# Nanobody variants against a mycobacterial ferredoxin reductase

The target is the ferredoxin reductase component of 3-ketosteroid-9-alpha-monooxygenase from Mycobacteriaceae.

Target sequence: MPEAGECAAVQTGVEAATVEVDVDGARHRLPWPRDQSLVDTMLDAGIDVPHSCREGHCGSCVATLTSGEVYMGSCDILEPHDRADGLILGCQARPVTPEVHVEF

Starting nanobody, numbered sequentially: ELQLVESGGGLVQAGGSLTVSCAASGFTFFLRTMGWSRQAPGKERELVAAINHLGNIDYADTVKGRFTISRDNAKNTLYLQMNSLKPEDTAMYYCAATRRPSTTMRLEYFDYWGQGTQVTVSG

Computed backbone of the complex, before any changes:
């Protein structure tokens, strides 16, 4: 059963958000499909990104959301203070807003 | 709420060794980049060593080969092992953490700081 995005996938059409990702001192601008995690989107674009379990419990994919909004299917390892600081799990994040900026 | 508490400082002879540690609470320790900075009297604070959530480590050139940073995520504790100490290493040593999971070795990216522990190297 899906969690906060746990209902059957609701597709109102194929629409990609735009994500600007800062990683390893480089800035990338990518189309971010609404049905794909940030990590998978970056890997598909050939961008090396920290990841390990891809299930939201190891923390390797942690990044900072600096603009826009995302939702995450699993983020139990993030405490309220971490979320207030803007931390997200790149392996669980999906875009909510049309433009998103993330720093690794 | 968020706390970084250093300990282990003291007086040591030149050429000696000392380990300082930092107990962290109030945030998810294993997700944060942690670091040590130091400030000697009359000098600017400098970043000495940093270790990110992936275990990647960076050192200031002045301490490479002599200092070792490590973290124990199970105990929420950061360590700095200092060997071959010199009088120039005399400083107040501060534990630091980033708000963001920054990958850079830059002092301005550390948002949270402890009170410091004094290390004095006589020689």
């Amino acid at each position: 059963m899906p969690e906060a995005g746990e209902c059957a996938a609701v597709q109102t059409g194929v629409e990609a958000a735009t994500v600007e990702v800062d990683v390893d001192g480089a800035r990338h601008r990518l189309p971010w499909p609404r049905d794909q995690s940030l990590v998978d989107t970056m890997l598909d674009a050939g961008i090396d990104v920290p990841h390990s379990c891809r299930e939201g419990h190891c923390g390797s994919c942690v990044a900072t959301l600096t603009s826009g909004e995302v939702y995450m299917g699993s983020c139990d390892i993030l405490e309220p203070h971490d979320r207030a600081d803007g931390l997200i799990l790149g392996c669980q994040a999906r875009p909510v807003t049309p433009e998103v900026h993330v720093e690794f | 709420e968020l706390q970084l508490v250093e300990s282990g400082g003291g007086l040591v002879q030149a050429g000696g060794s000392l380990t300082v540690s930092c107990a962290a609470s109030g945030f998810t320790f294993f997700l944060r980049t942690m670091g040590w900075s130091r400030q000697a009297p009359g000098k600017e604070r400098e970043l000495v060593a940093a270790i990110n959530h992936l275990g990647n480590i960076d050192y200031a050139d002045t301490v490479k080969g002599r200092f070792t940073i490590s973290r124990d995520n199970a105990k929420n504790t950061l360590y700095l092992q200092m060997n071959s100490l010199k009088p120039e290493d005399t400083a107040m040593y501060y534990c630091a953490a980033t708000r963001r999971p920054s990958t850079t070795m830059r002092l301005e990216y550390f948002d949270y700081w402890g009170q410091g522990t004094q290390v004095t190297v006589s020689g």

All structures and outcomes here are computed predictions, not laboratory measurements.

## The CDR1 loop

What happens with phenylalanine in place of the binder's Leu31?

The variant is predicted to bind worse, so the starting design remains the current lead. Leu31 rests against the target's Gly59 and Val62, where a rigid ring may fit poorly. The variant cannot be placed reliably, so its contacts are unknown.

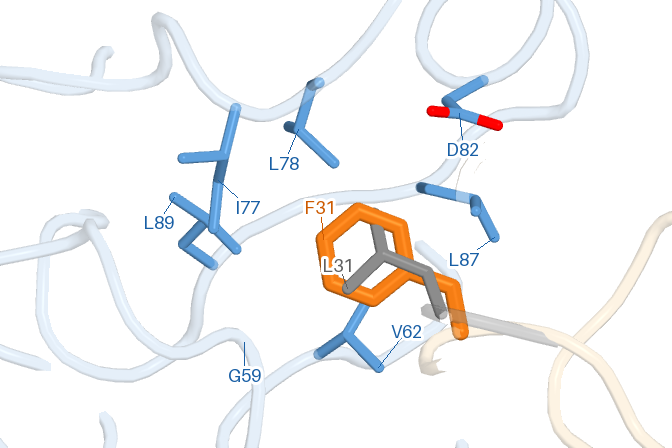
Phenylalanine (orange) in place of Leu31 (gray), with target residues including Gly59, Val62 and Leu87 in blue. Throughout, dashed lines are the polar contacts of just the one model drawn; some don't hold up in repeat predictions, and the text doesn't count them.

What about serine in place of Phe30, together with isoleucine in place of Leu31?

The modelled interface improves, and this variant becomes the current lead. Ser30 gives up the ring's packing against the target's Ile77. Ile31 still touches the target's Gly59 and Val62 and adds Asp82 and Leu87, while binder Thr28 gains a hydrogen bond to the backbone of target Glu79. Isoleucine's branching may suit this patch, but neither mutation can be credited alone.

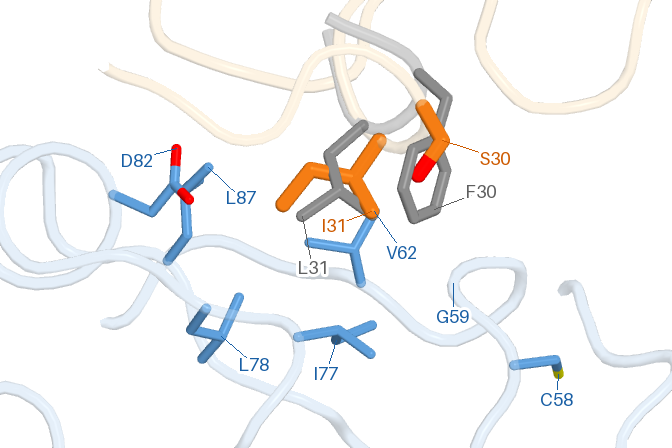
Serine in place of Phe30 and isoleucine in place of Leu31, with target Gly59, Val62, Ile77, Asp82 and Leu87.

How does arginine fare in place of Phe27?

It is predicted to be very damaging, and no dependable binding arrangement emerges. Phe27 only grazes the target's Glu79, His81 and Asp82, so its value may lie in supporting the shape of CDR1.

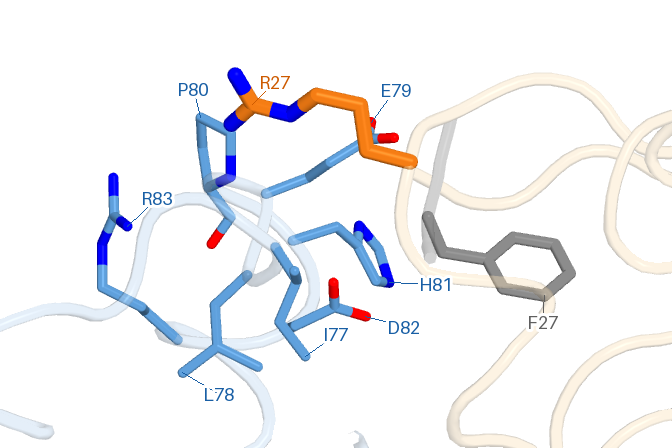
Arginine in place of Phe27, overlaid on the earlier pose, with target Glu79, His81 and Asp82.

What does tyrosine do in place of Gly26?

The predicted effect is negative. Gly26 brushes the target's Glu79 and His81, whereas tyrosine only skims His81, and binder Tyr112 loses its hydrogen bond to that histidine. The loop may need glycine's small size or flexibility.

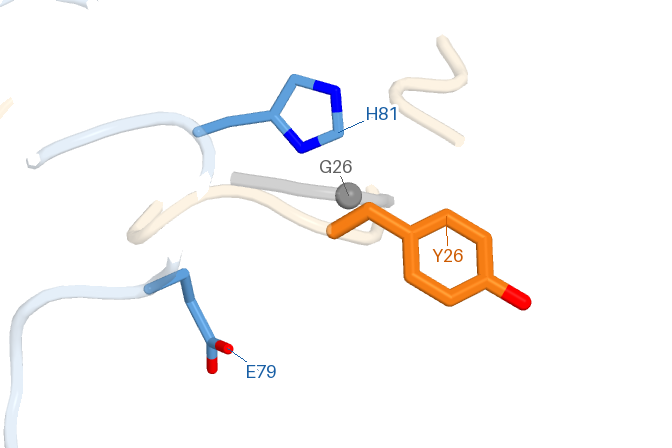
Tyrosine in place of Gly26, with target Glu79 and His81.

And serine in place of Thr28?

This is predicted to be tolerated, with no clear gain, so the current lead stands. Thr28 hydrogen-bonds to the target backbone at Ile77 and Glu79, and to target Asp82 through both its side chain and backbone. Serine, which also carries a hydroxyl, keeps the Ile77 bond and the bond from its own backbone to Asp82, and these apparently suffice.

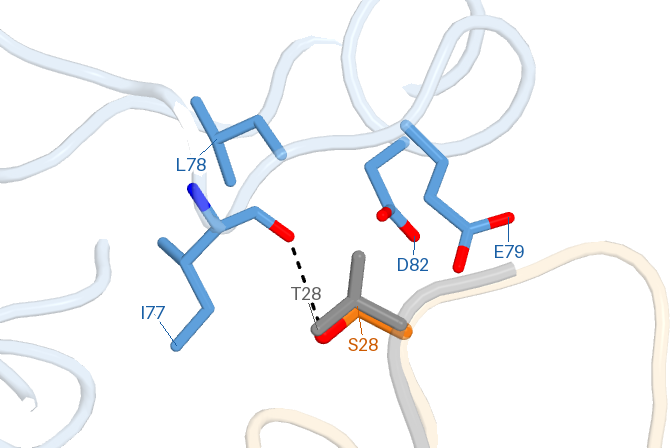
Serine in place of Thr28, with target Ile77, Glu79 and Asp82.

## CDR2 and the neighbouring CDR1 contacts

What follows from arginine in place of His53, in CDR2?

The variant is a poorer predicted binder. His53 lies against the target's Ser60 and Val62 and hydrogen-bonds to the Ser60 backbone. Arginine adds a bond to the backbone of target Gly59 but stops packing against Ser60, suggesting that a compact ring's fit matters more than an extra bond.

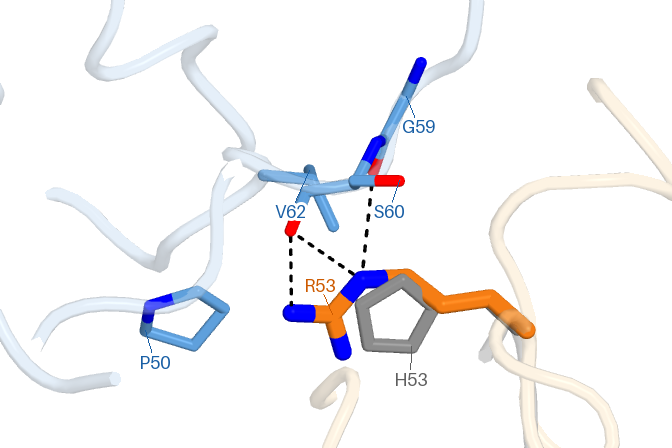
Arginine in place of His53, with target Gly59, Ser60 and Val62.

Back in CDR1, what about tyrosine in place of Thr28?

The modelled interface deteriorates. Tyrosine leans on the target's Ile77, and its backbone still bonds to target Asp82, but threonine's side-chain hydrogen bonds disappear. Given the serine result, this site seems to prefer a hydroxyl on a short side chain.

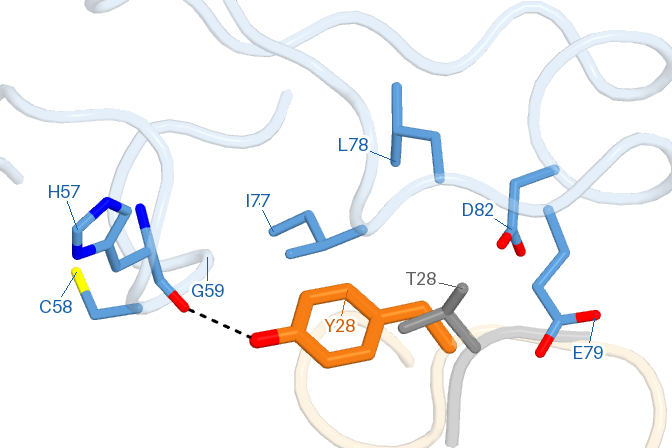
Tyrosine in place of Thr28, with target Ile77, Glu79 and Asp82.

What if proline in place of Thr28 accompanies arginine in place of CDR3's Tyr112?

The pair is predicted to bind far worse, with no trustworthy placement on the target. Proline has neither the hydroxyl nor the backbone NH of Thr28, and arginine replaces a tyrosine that hydrogen-bonds to the target's His81 and Asp85. Either mutation, or both, could be responsible.

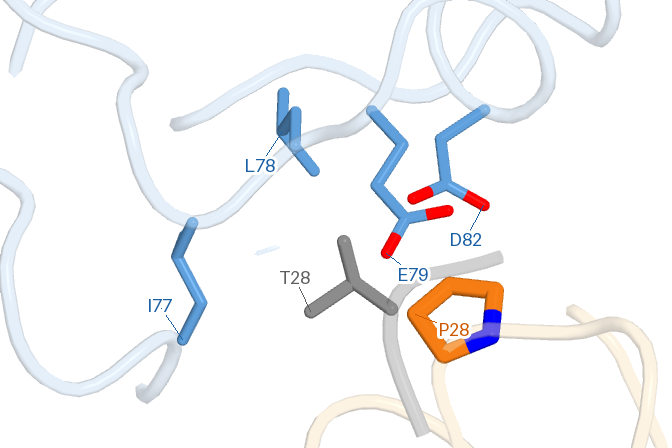
Proline in place of Thr28, with target Ile77, Glu79 and Asp82.

How does phenylalanine behave in place of Ile31?

It is predicted to be damaging. The ring keeps the target's Gly59, Val62 and Leu87 and trades Asp82 for Leu78. However, binder Thr28 loses its bonds to the target backbone, and binder Tyr112 its bond to target His81. The bulk probably displaces neighbouring contacts, which would also fit the earlier phenylalanine result here.

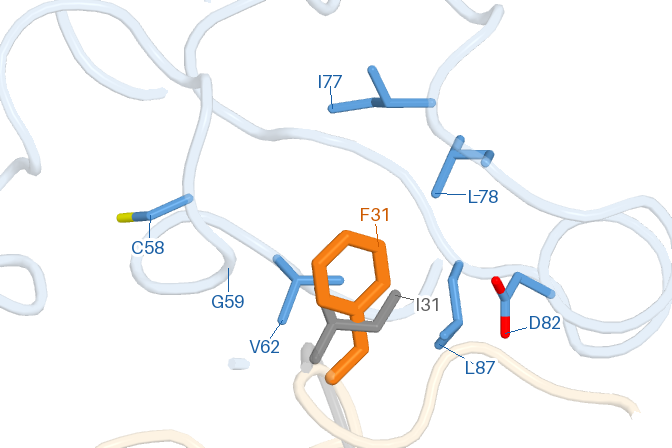
Phenylalanine in place of Ile31, with target Gly59, Val62, Leu78 and Leu87.

## Around the target's His81, Asp82 and Asp85

What comes of asparagine in place of Gly26, plus glutamine in place of Tyr112?

The predicted effect is strongly negative, and the complex is too uncertain to yield contacts. Losing glycine may strain CDR1, while the shorter glutamine may miss the target's His81 and Asp85. Their contributions cannot be separated.

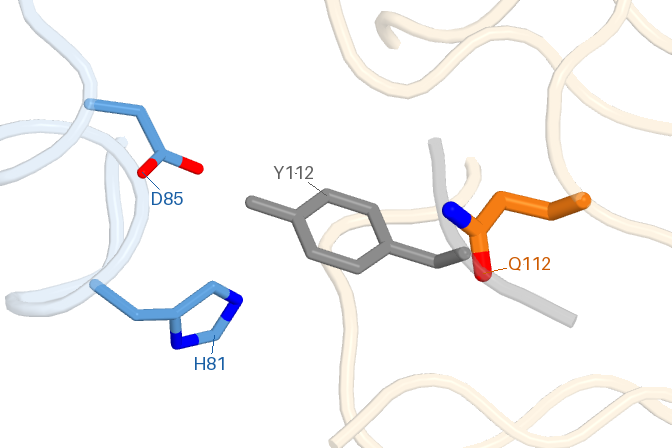
Glutamine in place of Tyr112, with target His81 and Asp85.

What does glutamate do in place of Arg99, in CDR3?

Predicted binding is about the same, and the mutation is not carried forward. Both side chains lie against the target's Asp85. Glutamate brings a like charge close to it without evident cost, so charge seems to matter little at this position.

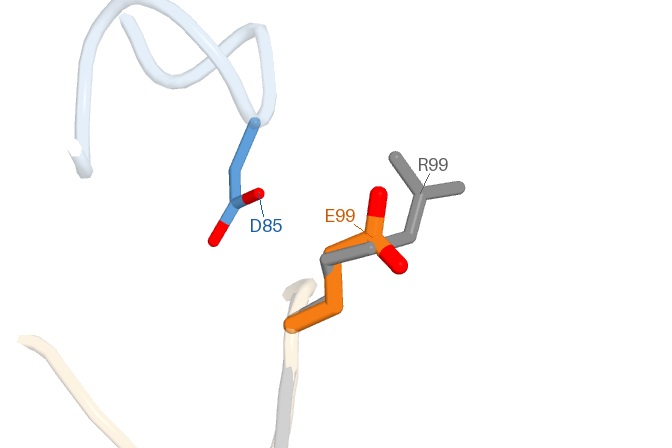
Glutamate in place of Arg99, with target Asp85.

What about glutamate in place of both CDR1's Arg32 and CDR3's Tyr112?

The variant is a much poorer predicted binder, without a credible bound position. Arg32 forms salt bridges with the target's Asp82 and Asp85 and touches Leu87, while Tyr112 bonds to the same helix. Glutamates would plausibly be repelled by this acidic patch, though neither is tested alone.

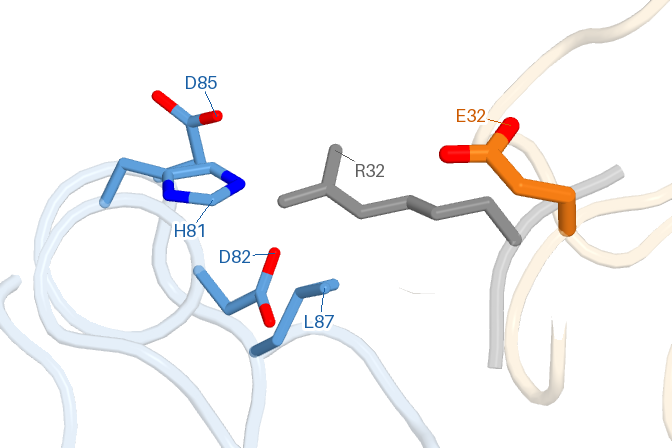
Glutamate in place of Arg32, with target Asp82, Asp85 and Leu87.

And tyrosine in place of Phe27, in CDR1?

The modelled interface deteriorates sharply, leaving the binder's placement unresolved. Phe27's faint contacts with the target's Glu79, His81 and Asp82 do not explain why an added hydroxyl costs so much. Together with arginine, it hints that the loop needs a nonpolar side chain here.

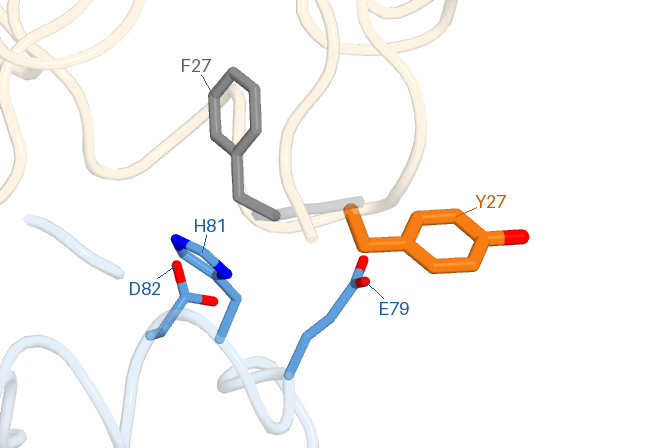
Tyrosine in place of Phe27, overlaid on the earlier pose, with target Glu79, His81 and Asp82.

## The CDR3 loop

What happens with serine in place of Pro101?

The variant is predicted to bind better and becomes the current lead. Serine retains proline's packing against the target's Val62 and Ala63. It adds hydrogen bonds with target Thr64, involving both backbone and side chain, and with the backbone of target Glu103. A hydroxyl and a freed backbone NH probably suit this strand's polar groups.

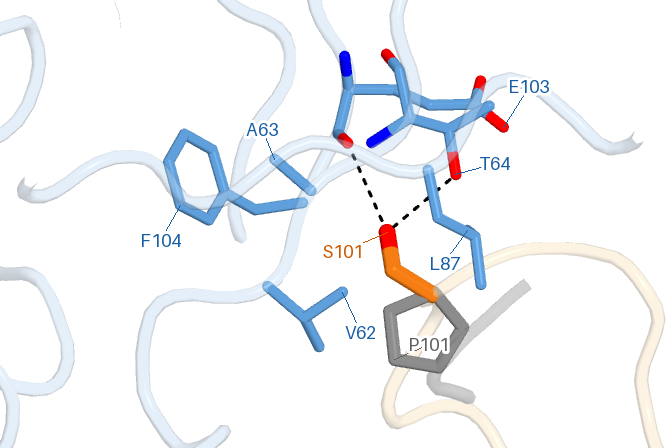
Serine in place of Pro101, with target Val62, Ala63, Thr64 and Glu103.

How does arginine fare in place of Thr98?

It is predicted to be advantageous and joins the current lead. Neither residue touches the target consistently, so the effect may come through loop shape. New packing appears between binder Arg32 and target Asp82, binder Arg100 and target Thr64, and binder Thr103 and target Pro50, although Ser101 loses its bond to target Glu103.

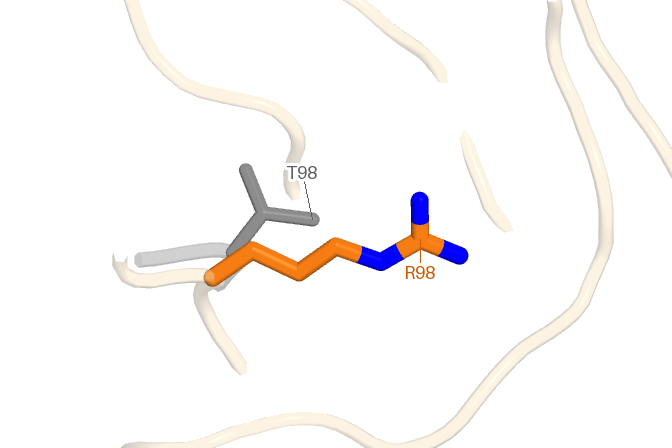
Arginine in place of Thr98, with no target residue near enough to be drawn.

What does asparagine do in place of Arg99?

The predicted effect is neutral, so arginine stays. In the current lead, Arg99 both touches the target's Asp85 and forms a salt bridge with it. Asparagine keeps only the packing, again suggesting that this charge is dispensable.

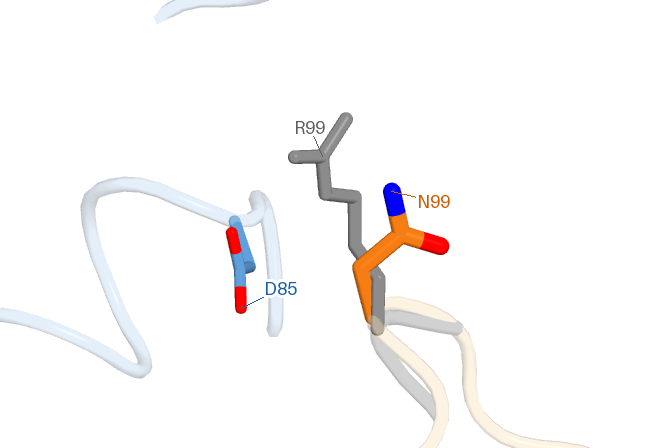
Asparagine in place of Arg99, with target Asp85.

## The whole interface

The best design has serine in place of Phe30 and Pro101, isoleucine in place of Leu31 and arginine in place of Thr98. It is predicted to bind far better than the start, with moderate confidence in the modelled interface.

Final sequence: ELQLVESGGGLVQAGGSLTVSCAASGFTFSIRTMGWSRQAPGKERELVAAINHLGNIDYADTVKGRFTISRDNAKNTLYLQMNSLKPEDTAMYYCAARRRSSTTMRLEYFDYWGQGTQVTVSG

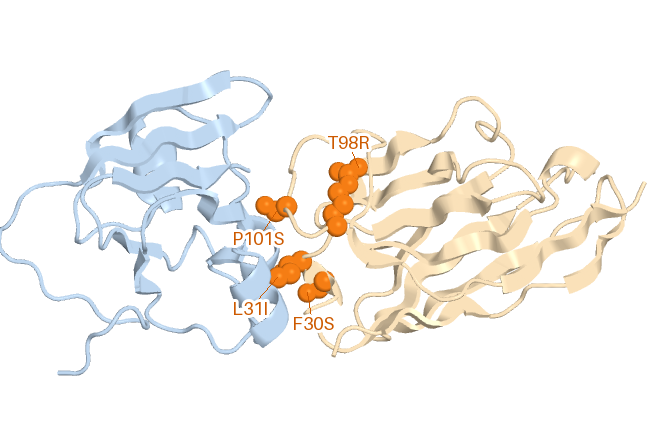
The final complex, with the target pale blue, the binder pale orange and the mutated side chains as orange spheres.

What does this target want from a binder?

The predictions favor a short hydroxyl side chain at binder position 28, facing the target's Ile77 backbone and Asp82, and an aliphatic one at 31, best seen as isoleucine alongside Ser30. They favor His53 against target Ser60, Ser101 bonding to target Thr64, and Arg98 as apparent indirect support. The positive Arg32 and hydrogen-bonding Tyr112 hold the target's acidic helix and look worth keeping, although they are only mutated in pairs. Position 99 accepts positive, neutral or negative side chains.

The predictions disfavor aromatic bulk at binder positions 26, 28 and 31, arginine at 53, and glutamates at 32 and 112 together. They also argue against replacing Phe27, however little of the target it touches.